Client: I'm looking at the mostly helical surface that a nanobody covers on the N-terminal domain of GspE, a bacterial type II secretion protein.

The target sequence is MAIEEYEKRFGAIAVEQGYISLEQLLEAMKVQVTEDIEQKKHRPIGQILFELGYMSDSQIEEVLDLVVPKNG

The starting nanobody is QVKLQQSGGGLVQPGGSLRLSCAASESVGFNDTMGWYRQAPGNQRELVATIRGSGRTKYADSVKGRFTISRDNAKNTVYLQMNNLEPGDTAVYYCNLNRVENGIPRIDYWGQGTQVTVSS

Here is the predicted structure of the unmutated complex.
Amino acid sequence: MAIEEYEKRFGAIAVEQGYISLEQLLEAMKVQVTEDIEQKKHRPIGQILFELGYMSDSQIEEVLDLVVPKNG
Amino acid sequence: QVKLQQSGGGLVQPGGSLRLSCAASESVGFNDTMGWYRQAPGNQRELVATIRGSGRTKYADSVKGRFTISRDNAKNTVYLQMNNLEPGDTAVYYCNLNRVENGIPRIDYWGQGTQVTVSS
């Protein structure tokens, strides 16, 4: 799964599950894009949402399991 | 390919303590989970403890209150402090890294294993 596809799926699922609003997702995406452009670094969207206080780690793990199932 | 180098372990009496260490050869990311599993002869490998990038931990019921998992992100190292050891804790302990980074499917990396023996 490409990074762009993973990030889109993570965000969409987090909104669908009701863990964040679209506005909260867009805010986190703005932070991520700004860091990519200005600081040449990339934090996963879940980490940004966690640090902004919009998702708990438990919610992030649940969404991650839906995007990248644990079967290895 | 991430390599996990374990250290610690050995022989202790019941009630004793040991500390296990596991150093990863690469940075461990926010979405990665590190942990410890153990396997006694004739049994399946079982979860002991995990720690996520957030610091959130999980423990097997059999070790709660006796074992503590922690990590040092600067050293890419996870630790397992094992107190009040019991003969039932005797096993080979394996460090695990479950990697989920940059859209890559989940991958498990395993350390070489270290023997912990609790003898009466």
């Amino acid at each position: 799964m490409a990074i762009e596809e993973y990030e889109k799926r993570f965000g969409a699922i987090a909104v669908e599950q009701g863990y964040i609003s679209l506005e909260q997702l867009l805010e986190a995406m703005k932070v991520q894009v700004t860091e990519d452009i200005e600081q040449k670094k990339h934090r996963p969207i879940g980490q940004i949402l966690f640090e902004l206080g919009y998702m708990s780690d438990s919610q992030i793990e649940e969404v991650l399991d839906l995007v990248v199932p644990k079967n290895g | 390919q991430v390599k996990l180098q374990q250290s610690g372990g050995g022989l202790v009496q019941p009630g004793g303590s040991l500390r296990l260490s596991c150093a990863a050869s690469e940075s461990v990311g926010f979405n990665d989970t590190m942990g410890w599993y153990r396997q006694a002869p004739g049994n399946q490998r079982e979860l002991v403890a995990t720690i996520r990038g957030s610091g959130r931990t999980k423990y097997a019921d059999s070790v709660k209150g006796r074992f503590t998992i922690s990590r040092d992100n600067a050293k890419n190292t996870v630790y397992l402090q094992m107190n009040n050891l019991e003969p039932g804790d005797t096993a080979v302990y394996y460090c695990n890294l479950n990697r989920v980074e940059n859209g890559i499917p989940r991958i498990d990396y395993w350390g070489q294993g270290t023997q912990v023996t609790v003898s009466s």

Consultant: Numbering runs sequentially along each chain, with no antibody scheme. All structures and binding effects here are computed, not measured. Each mutant is compared with the parent, the best design so far.

Client: In the nanobody's CDR2, Arg56 touches the target's Ser58 and forms salt bridges with Asp57 and Glu61. Does Arg56 to Leu gain or lose affinity?

Consultant: It loses a great deal of predicted affinity, and no reliable binding pose emerges. Leucine probably fails to replace a positive charge facing acidic residues.

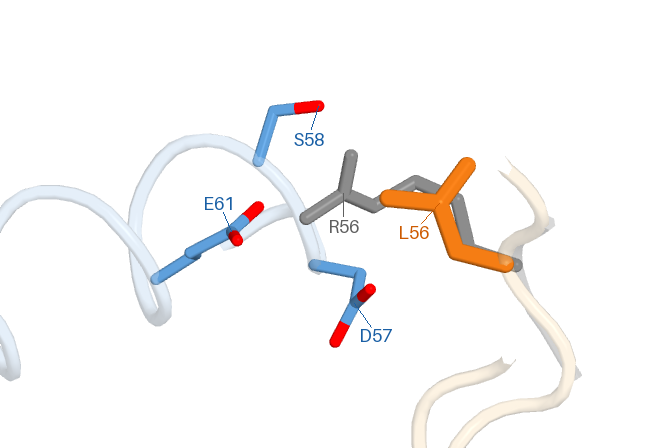
Arg56 to Leu near Asp57, Ser58 and Glu61, with the old side chain gray, the new one orange and target residues blue. Only one of the repeated predictions is pictured each time, with dashes for its possible hydrogen bonds; a bond that most other predictions lack is treated as absent in the text.

Client: In CDR3, Gly103 makes a backbone hydrogen bond with the target's Met1. Arg106 pairs with Asp65, hydrogen-bonds to Val68's backbone and touches Val68 and Lys70. Does Gly103 to Tyr with Arg106 to Asn outperform the parent?

Consultant: No, it is predicted to underperform badly, with no dependable pose. Lost charge or added bulk could be responsible.

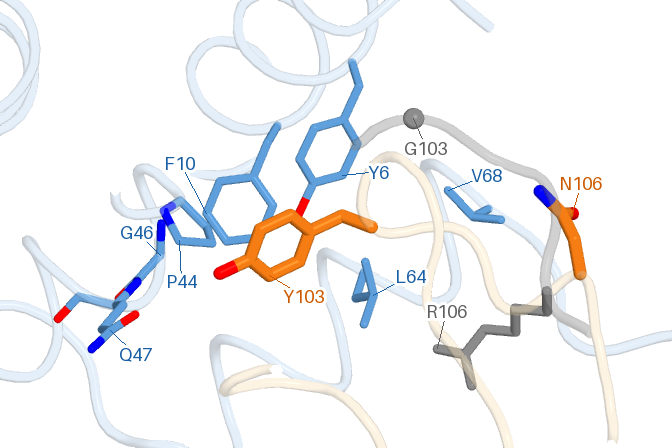
Gly103 to Tyr and Arg106 to Asn, overlaid on the parent's pose, with target Tyr6, Leu64 and Val68.

Client: Asn31 in CDR1 hydrogen-bonds to the target's Tyr6 and touches Leu64. Is Asn31 to Tyr an upgrade?

Consultant: Yes, a predicted upgrade, and it becomes the parent. The ring lies against Tyr6, Phe10, Pro44, Gly46, Ile60 and Leu64, and the tyrosine hydrogen-bonds to Gly46's backbone. Filling this largely hydrophobic pocket seems to outweigh losing the salt bridge from nanobody Lys58 to Glu61.

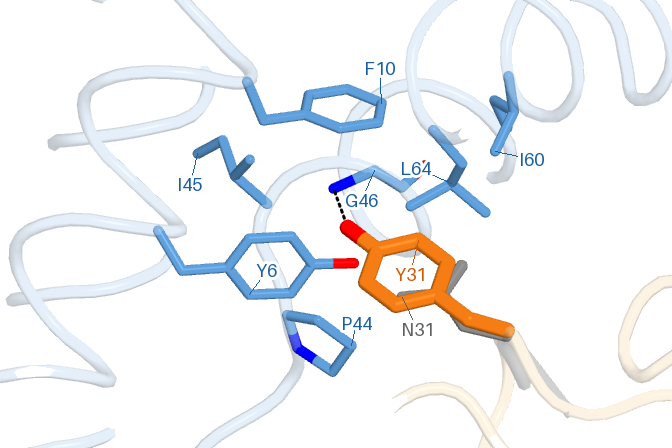
Asn31 to Tyr among target Tyr6, Phe10, Pro44, Gly46, Ile60 and Leu64.

Client: Gly103 now has no stable contact, and Pro105 rests on the target's Pro69 and Asn71. What happens to affinity with Gly103 to Leu plus Pro105 to Tyr?

Consultant: Predicted affinity rises, and both mutations carry forward. Leu103 reaches the target's Tyr6, Glu7 and Val68, while Tyr105 only grazes Val68. Nanobody Ile104 also settles against Tyr6. Better nonpolar packing is plausible, though this pair doesn't separate the contributions.

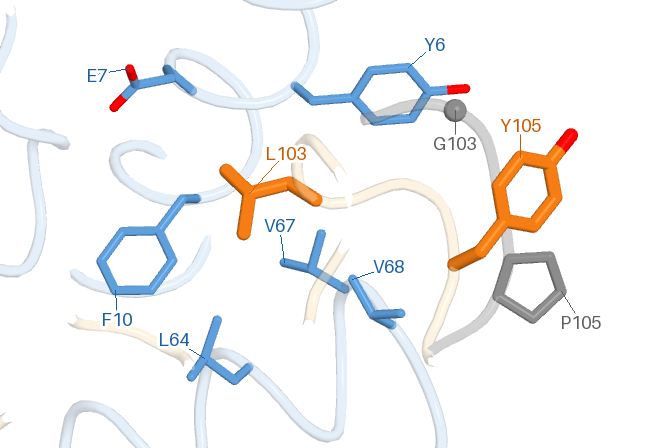
Gly103 to Leu and Pro105 to Tyr near target Tyr6, Glu7 and Val68, with the old binder overlaid on the new pose.

Client: Tyr31 occupies that pocket and bonds to Gly46. Does reverting Tyr31 to Asn beat the parent?

Consultant: No, it underperforms in the predictions. Asparagine keeps only the Leu64 contact, apparently being too small to fill the pocket or reach Gly46.

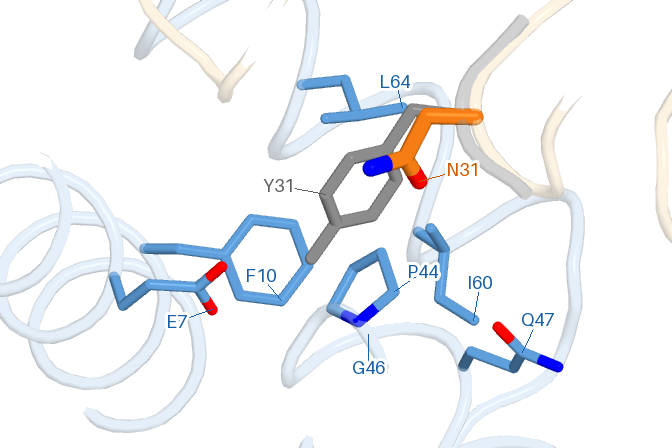
Tyr31 to Asn among target Phe10, Pro44, Gly46, Ile60 and Leu64.

Client: Arg56 still touches Ser58 and pairs with Asp57 and Glu61. Is Arg56 to Leu an upgrade on this parent?

Consultant: No, it's a predicted downgrade. Leucine touches Asp57 but cannot form salt bridges. A pose survives this time, perhaps because the added packing elsewhere supports it.

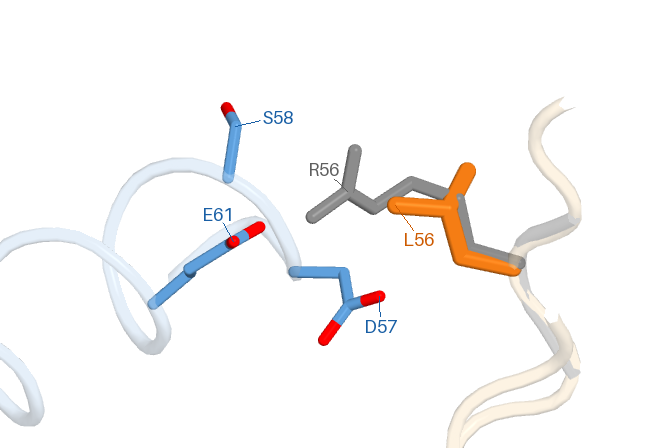
Arg56 to Leu beside target Asp57, Ser58 and Glu61.

Client: Ser54 in CDR2 touches the target's Phe50 and hydrogen-bonds to Asp57, while Leu103 contacts Tyr6, Glu7 and Val68. Does Ser54 to Ile with Leu103 to Gly gain or lose affinity?

Consultant: It loses heavily in the predictions. Ile54 adds contact with Ile60 but drops the hydrogen bond, and Gly103 merely brushes Tyr6 and Val68. Nanobody Arg52 also loses its salt bridge to Asp57. Either mutation could be to blame.

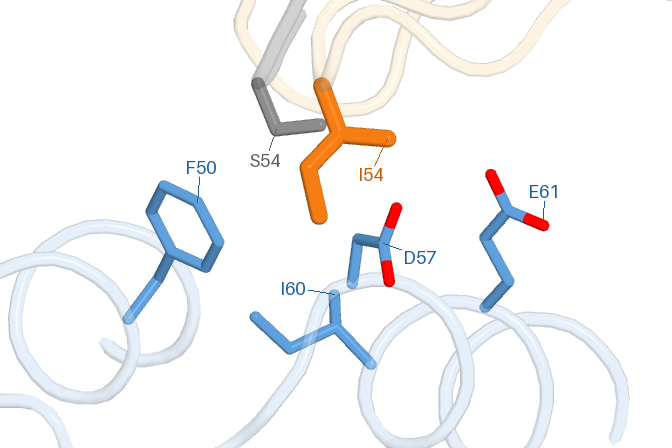
Ser54 to Ile near target Phe50, Asp57 and Ile60.

Client: Val100 in CDR3 only grazes the target's Val68. Would Val100 to Ile outperform the parent?

Consultant: No, predicted performance is on par, so valine stays. Isoleucine reaches Leu64, but nanobody Phe30 loses touch with Gly46, possibly offsetting that.

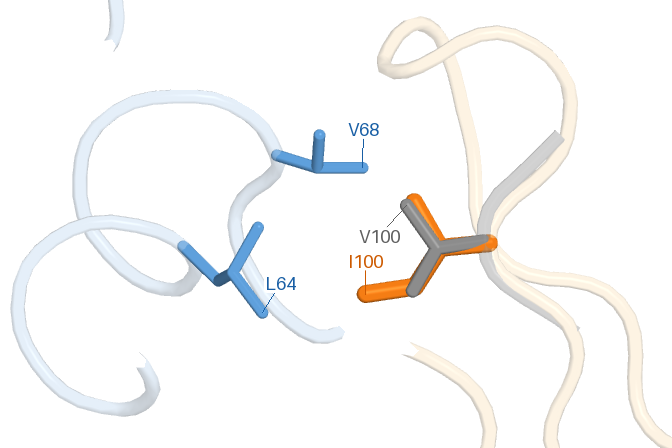
Val100 to Ile beside target Leu64 and Val68.

Client: Arg52 in CDR2 lies against Asp57 and Glu61, forming a salt bridge with Asp57. Is Arg52 to Asn an upgrade?

Consultant: No, a computed downgrade. Asparagine hydrogen-bonds to Glu61, but a neutral amide probably suits this acidic patch less than a positive charge.

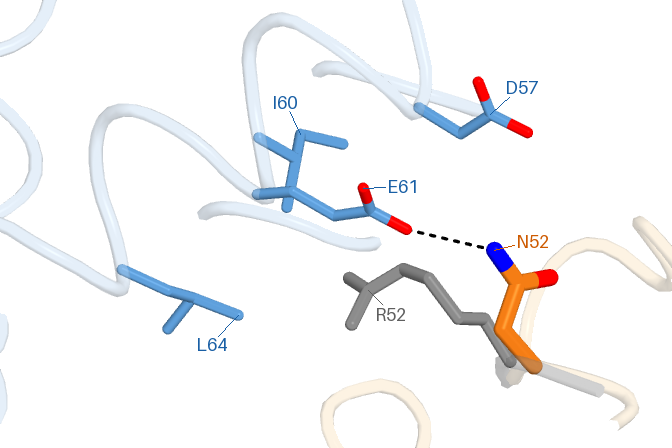
Arg52 to Asn near target Asp57 and Glu61.

Client: Neighbouring Gly53 has no lasting target contact. Does Gly53 to Ile gain or lose affinity?

Consultant: It gains predicted affinity and becomes the parent. Isoleucine makes no lasting contact either, and Arg52 stops lying against Glu61, so contacts don't explain the gain. It might restrict the loop's shape.

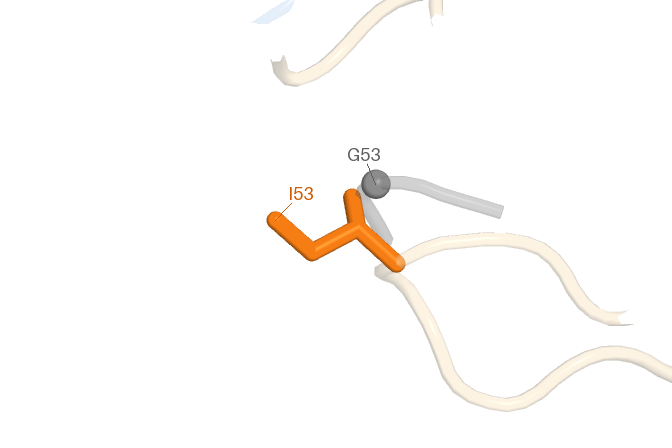
Gly53 to Ile, with no target residue close enough to draw.

Client: Ile104 rests on the target's Tyr6. Is it fair to say Ile104 to Val outperforms the parent?

Consultant: No, the two are modelled as on par, and isoleucine stays. Valine keeps the Tyr6 contact, suggesting the extra carbon matters little.

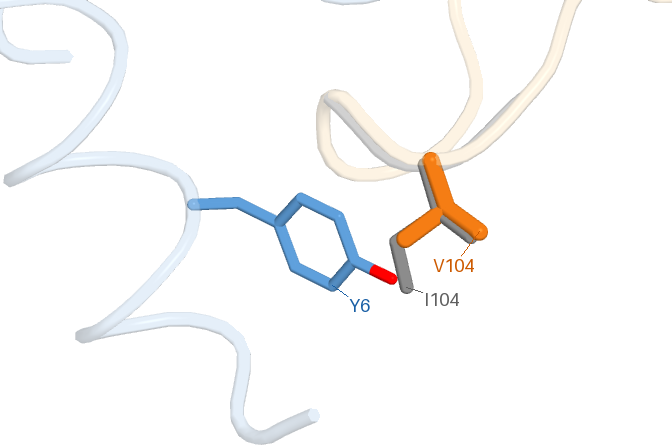
Ile104 to Val against target Tyr6.

Client: Phe30 in CDR1 sits against the target's Gly46, Gln47, Phe50 and Ile60. Is Phe30 to His an upgrade?

Consultant: No, it's a large predicted downgrade, leaving no trustworthy pose. A smaller, more polar ring probably matches Phe50 and Ile60 poorly.

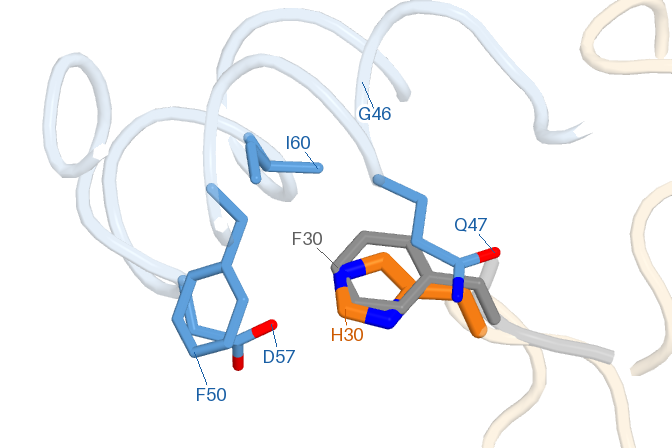
Phe30 to His, overlaid on the parent's pose, near target Gly46, Gln47, Phe50 and Ile60.

Client: Leu103 now contacts Tyr6, Glu7, Phe10 and Val68, while Arg106 holds Asp65, Val68 and Lys70. How does affinity respond to Leu103 to Ile with Arg106 to Gly?

Consultant: Predicted affinity falls sharply. Ile103 meets the target's Arg9 instead, Gly106 scarcely reaches Val68, and Arg56 loses its bridge to Asp57. CDR3 appears to slip, though neither mutation alone can be blamed.

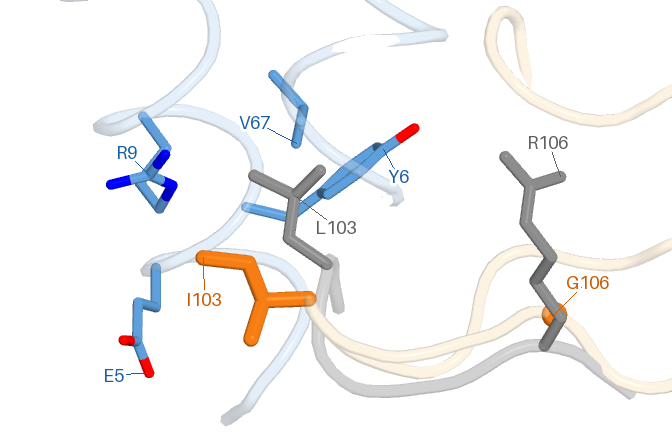
Leu103 to Ile and Arg106 to Gly near target Tyr6, Arg9 and Val67, with the old binder overlaid on the new pose.

Client: Tyr31 fills its pocket and Arg52 pairs with Asp57. Does Tyr31 to Val with Arg52 to Asn outperform the parent?

Consultant: No, it is predicted to underperform severely, without a credible pose. Removing the ring and the charge together probably weakens CDR1 and CDR2 at once.

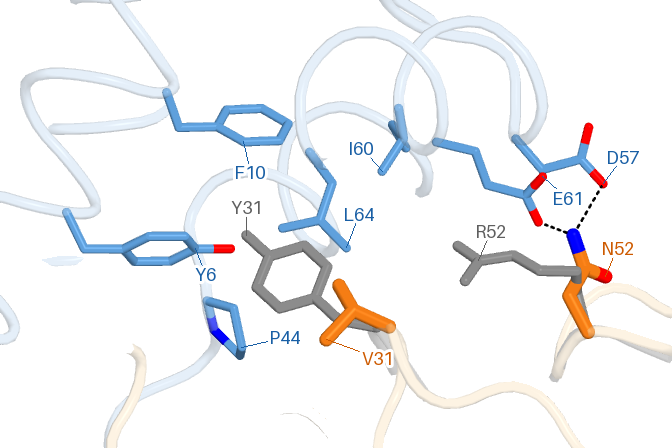
Tyr31 to Val and Arg52 to Asn near target Phe10, Pro44, Asp57 and Glu61.

Client: Arg106 pairs with Asp65, bonds to Val68's backbone and touches Lys70. Is Arg106 to Asn alone an upgrade?

Consultant: No, it's an expected downgrade. Only the Lys70 contact remains, suggesting that this site needs arginine's reach and charge.

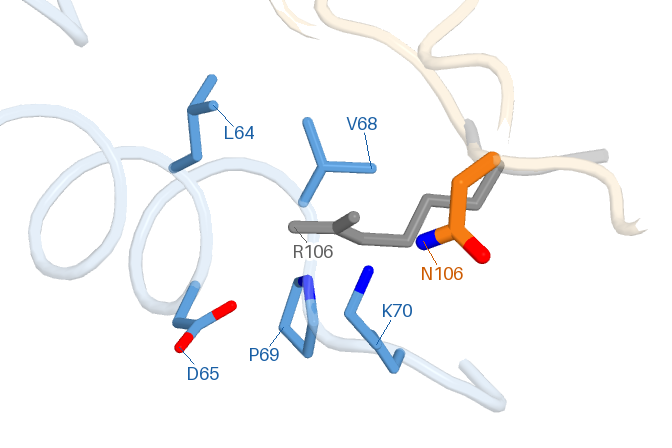
Arg106 to Asn near target Asp65, Val68 and Lys70.

Client: Tyr31 contacts Phe10, Pro44, Gly46, Ile60 and Leu64, and bonds to Gly46's backbone. Does Tyr31 to Phe gain or lose affinity?

Consultant: It loses much predicted affinity. The ring keeps those neighbours, but the hydrogen bond disappears, and Leu103 loses Phe10 and Val68. The hydroxyl probably anchors the ring, although contacts don't fully explain a larger drop than asparagine's on an earlier parent.

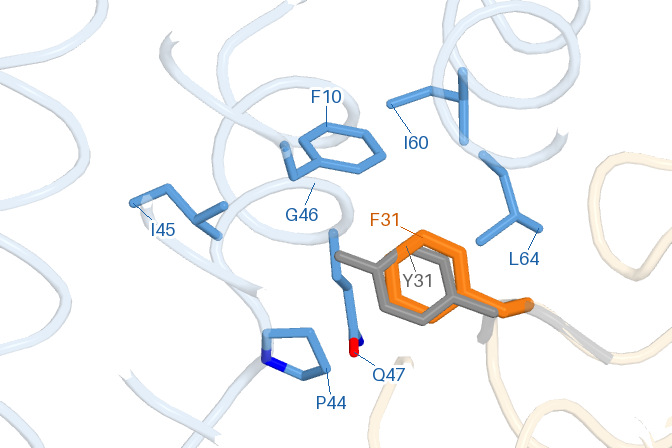
Tyr31 to Phe among target Phe10, Pro44, Gly46, Ile60 and Leu64.

Client: Arg52 pairs with Asp57, and Ile104 touches Tyr6. Does Arg52 to Glu with Ile104 to Leu beat the parent?

Consultant: No, it falls far short in the predictions. Leu104 retains Tyr6, while Glu52 brings negative charge close to Asp57 and Glu61. Repulsion is the likely cause, though the mutations aren't separated.

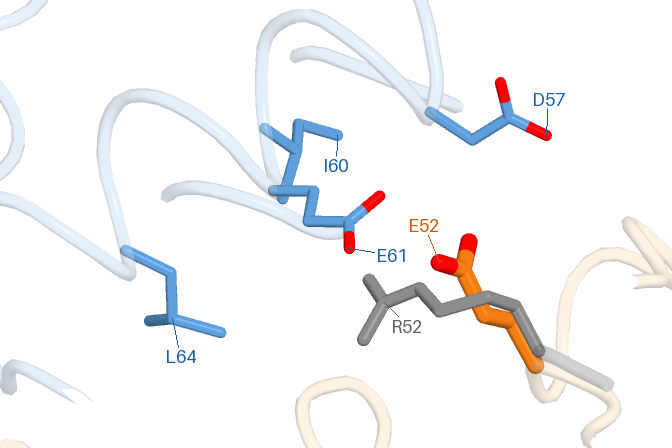
Arg52 to Glu near target Asp57 and Glu61.

Client: Leu103 lies against Tyr6, Glu7, Phe10 and Val68. Is Leu103 to Ile alone an upgrade?

Consultant: No, a predicted downgrade. Isoleucine keeps the other contacts but misses Phe10, perhaps because it branches closer to the backbone.

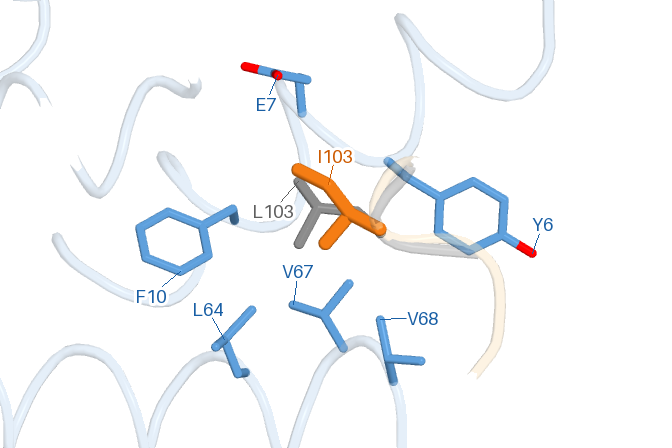
Leu103 to Ile near target Tyr6, Glu7, Phe10 and Val68.

Client: Which design is best overall?

Consultant: The one carrying Asn31 to Tyr, Gly53 to Ile, Gly103 to Leu and Pro105 to Tyr. It is predicted to bind far better than the start, with a confidently modelled interface.

Its sequence is QVKLQQSGGGLVQPGGSLRLSCAASESVGFYDTMGWYRQAPGNQRELVATIRISGRTKYADSVKGRFTISRDNAKNTVYLQMNNLEPGDTAVYYCNLNRVENLIYRIDYWGQGTQVTVSS

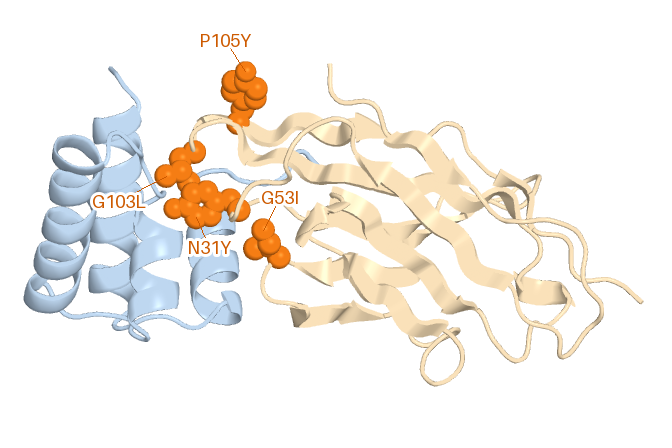
The final complex, with the target pale blue, the nanobody pale orange and the changed side chains as orange spheres.

Client: What does this target want from a binder?

Consultant: The predictions favor aromatic and aliphatic packing supported by positive charge. In CDR1, they favor Phe30 against the target's Phe50 and Ile60, and Tyr31 in the Phe10 pocket, bonded to Gly46. In CDR2, Arg52 and Arg56 complement the target's Asp57 and Glu61; Ser54 and Lys58 add polar contacts, though neither is tested alone. Ile53 helps for reasons the contacts don't reveal.

In CDR3, they favor Leu103 against the target's Tyr6, Phe10 and Val68, and Arg106 reaching Asp65. Nanobody positions 100 and 104 accept valine or isoleucine.

The changes to avoid are neutralizing those arginines, placing an acid beside Asp57 and Glu61, putting histidine at 30 or isoleucine at 103, and removing Tyr31's ring or hydroxyl.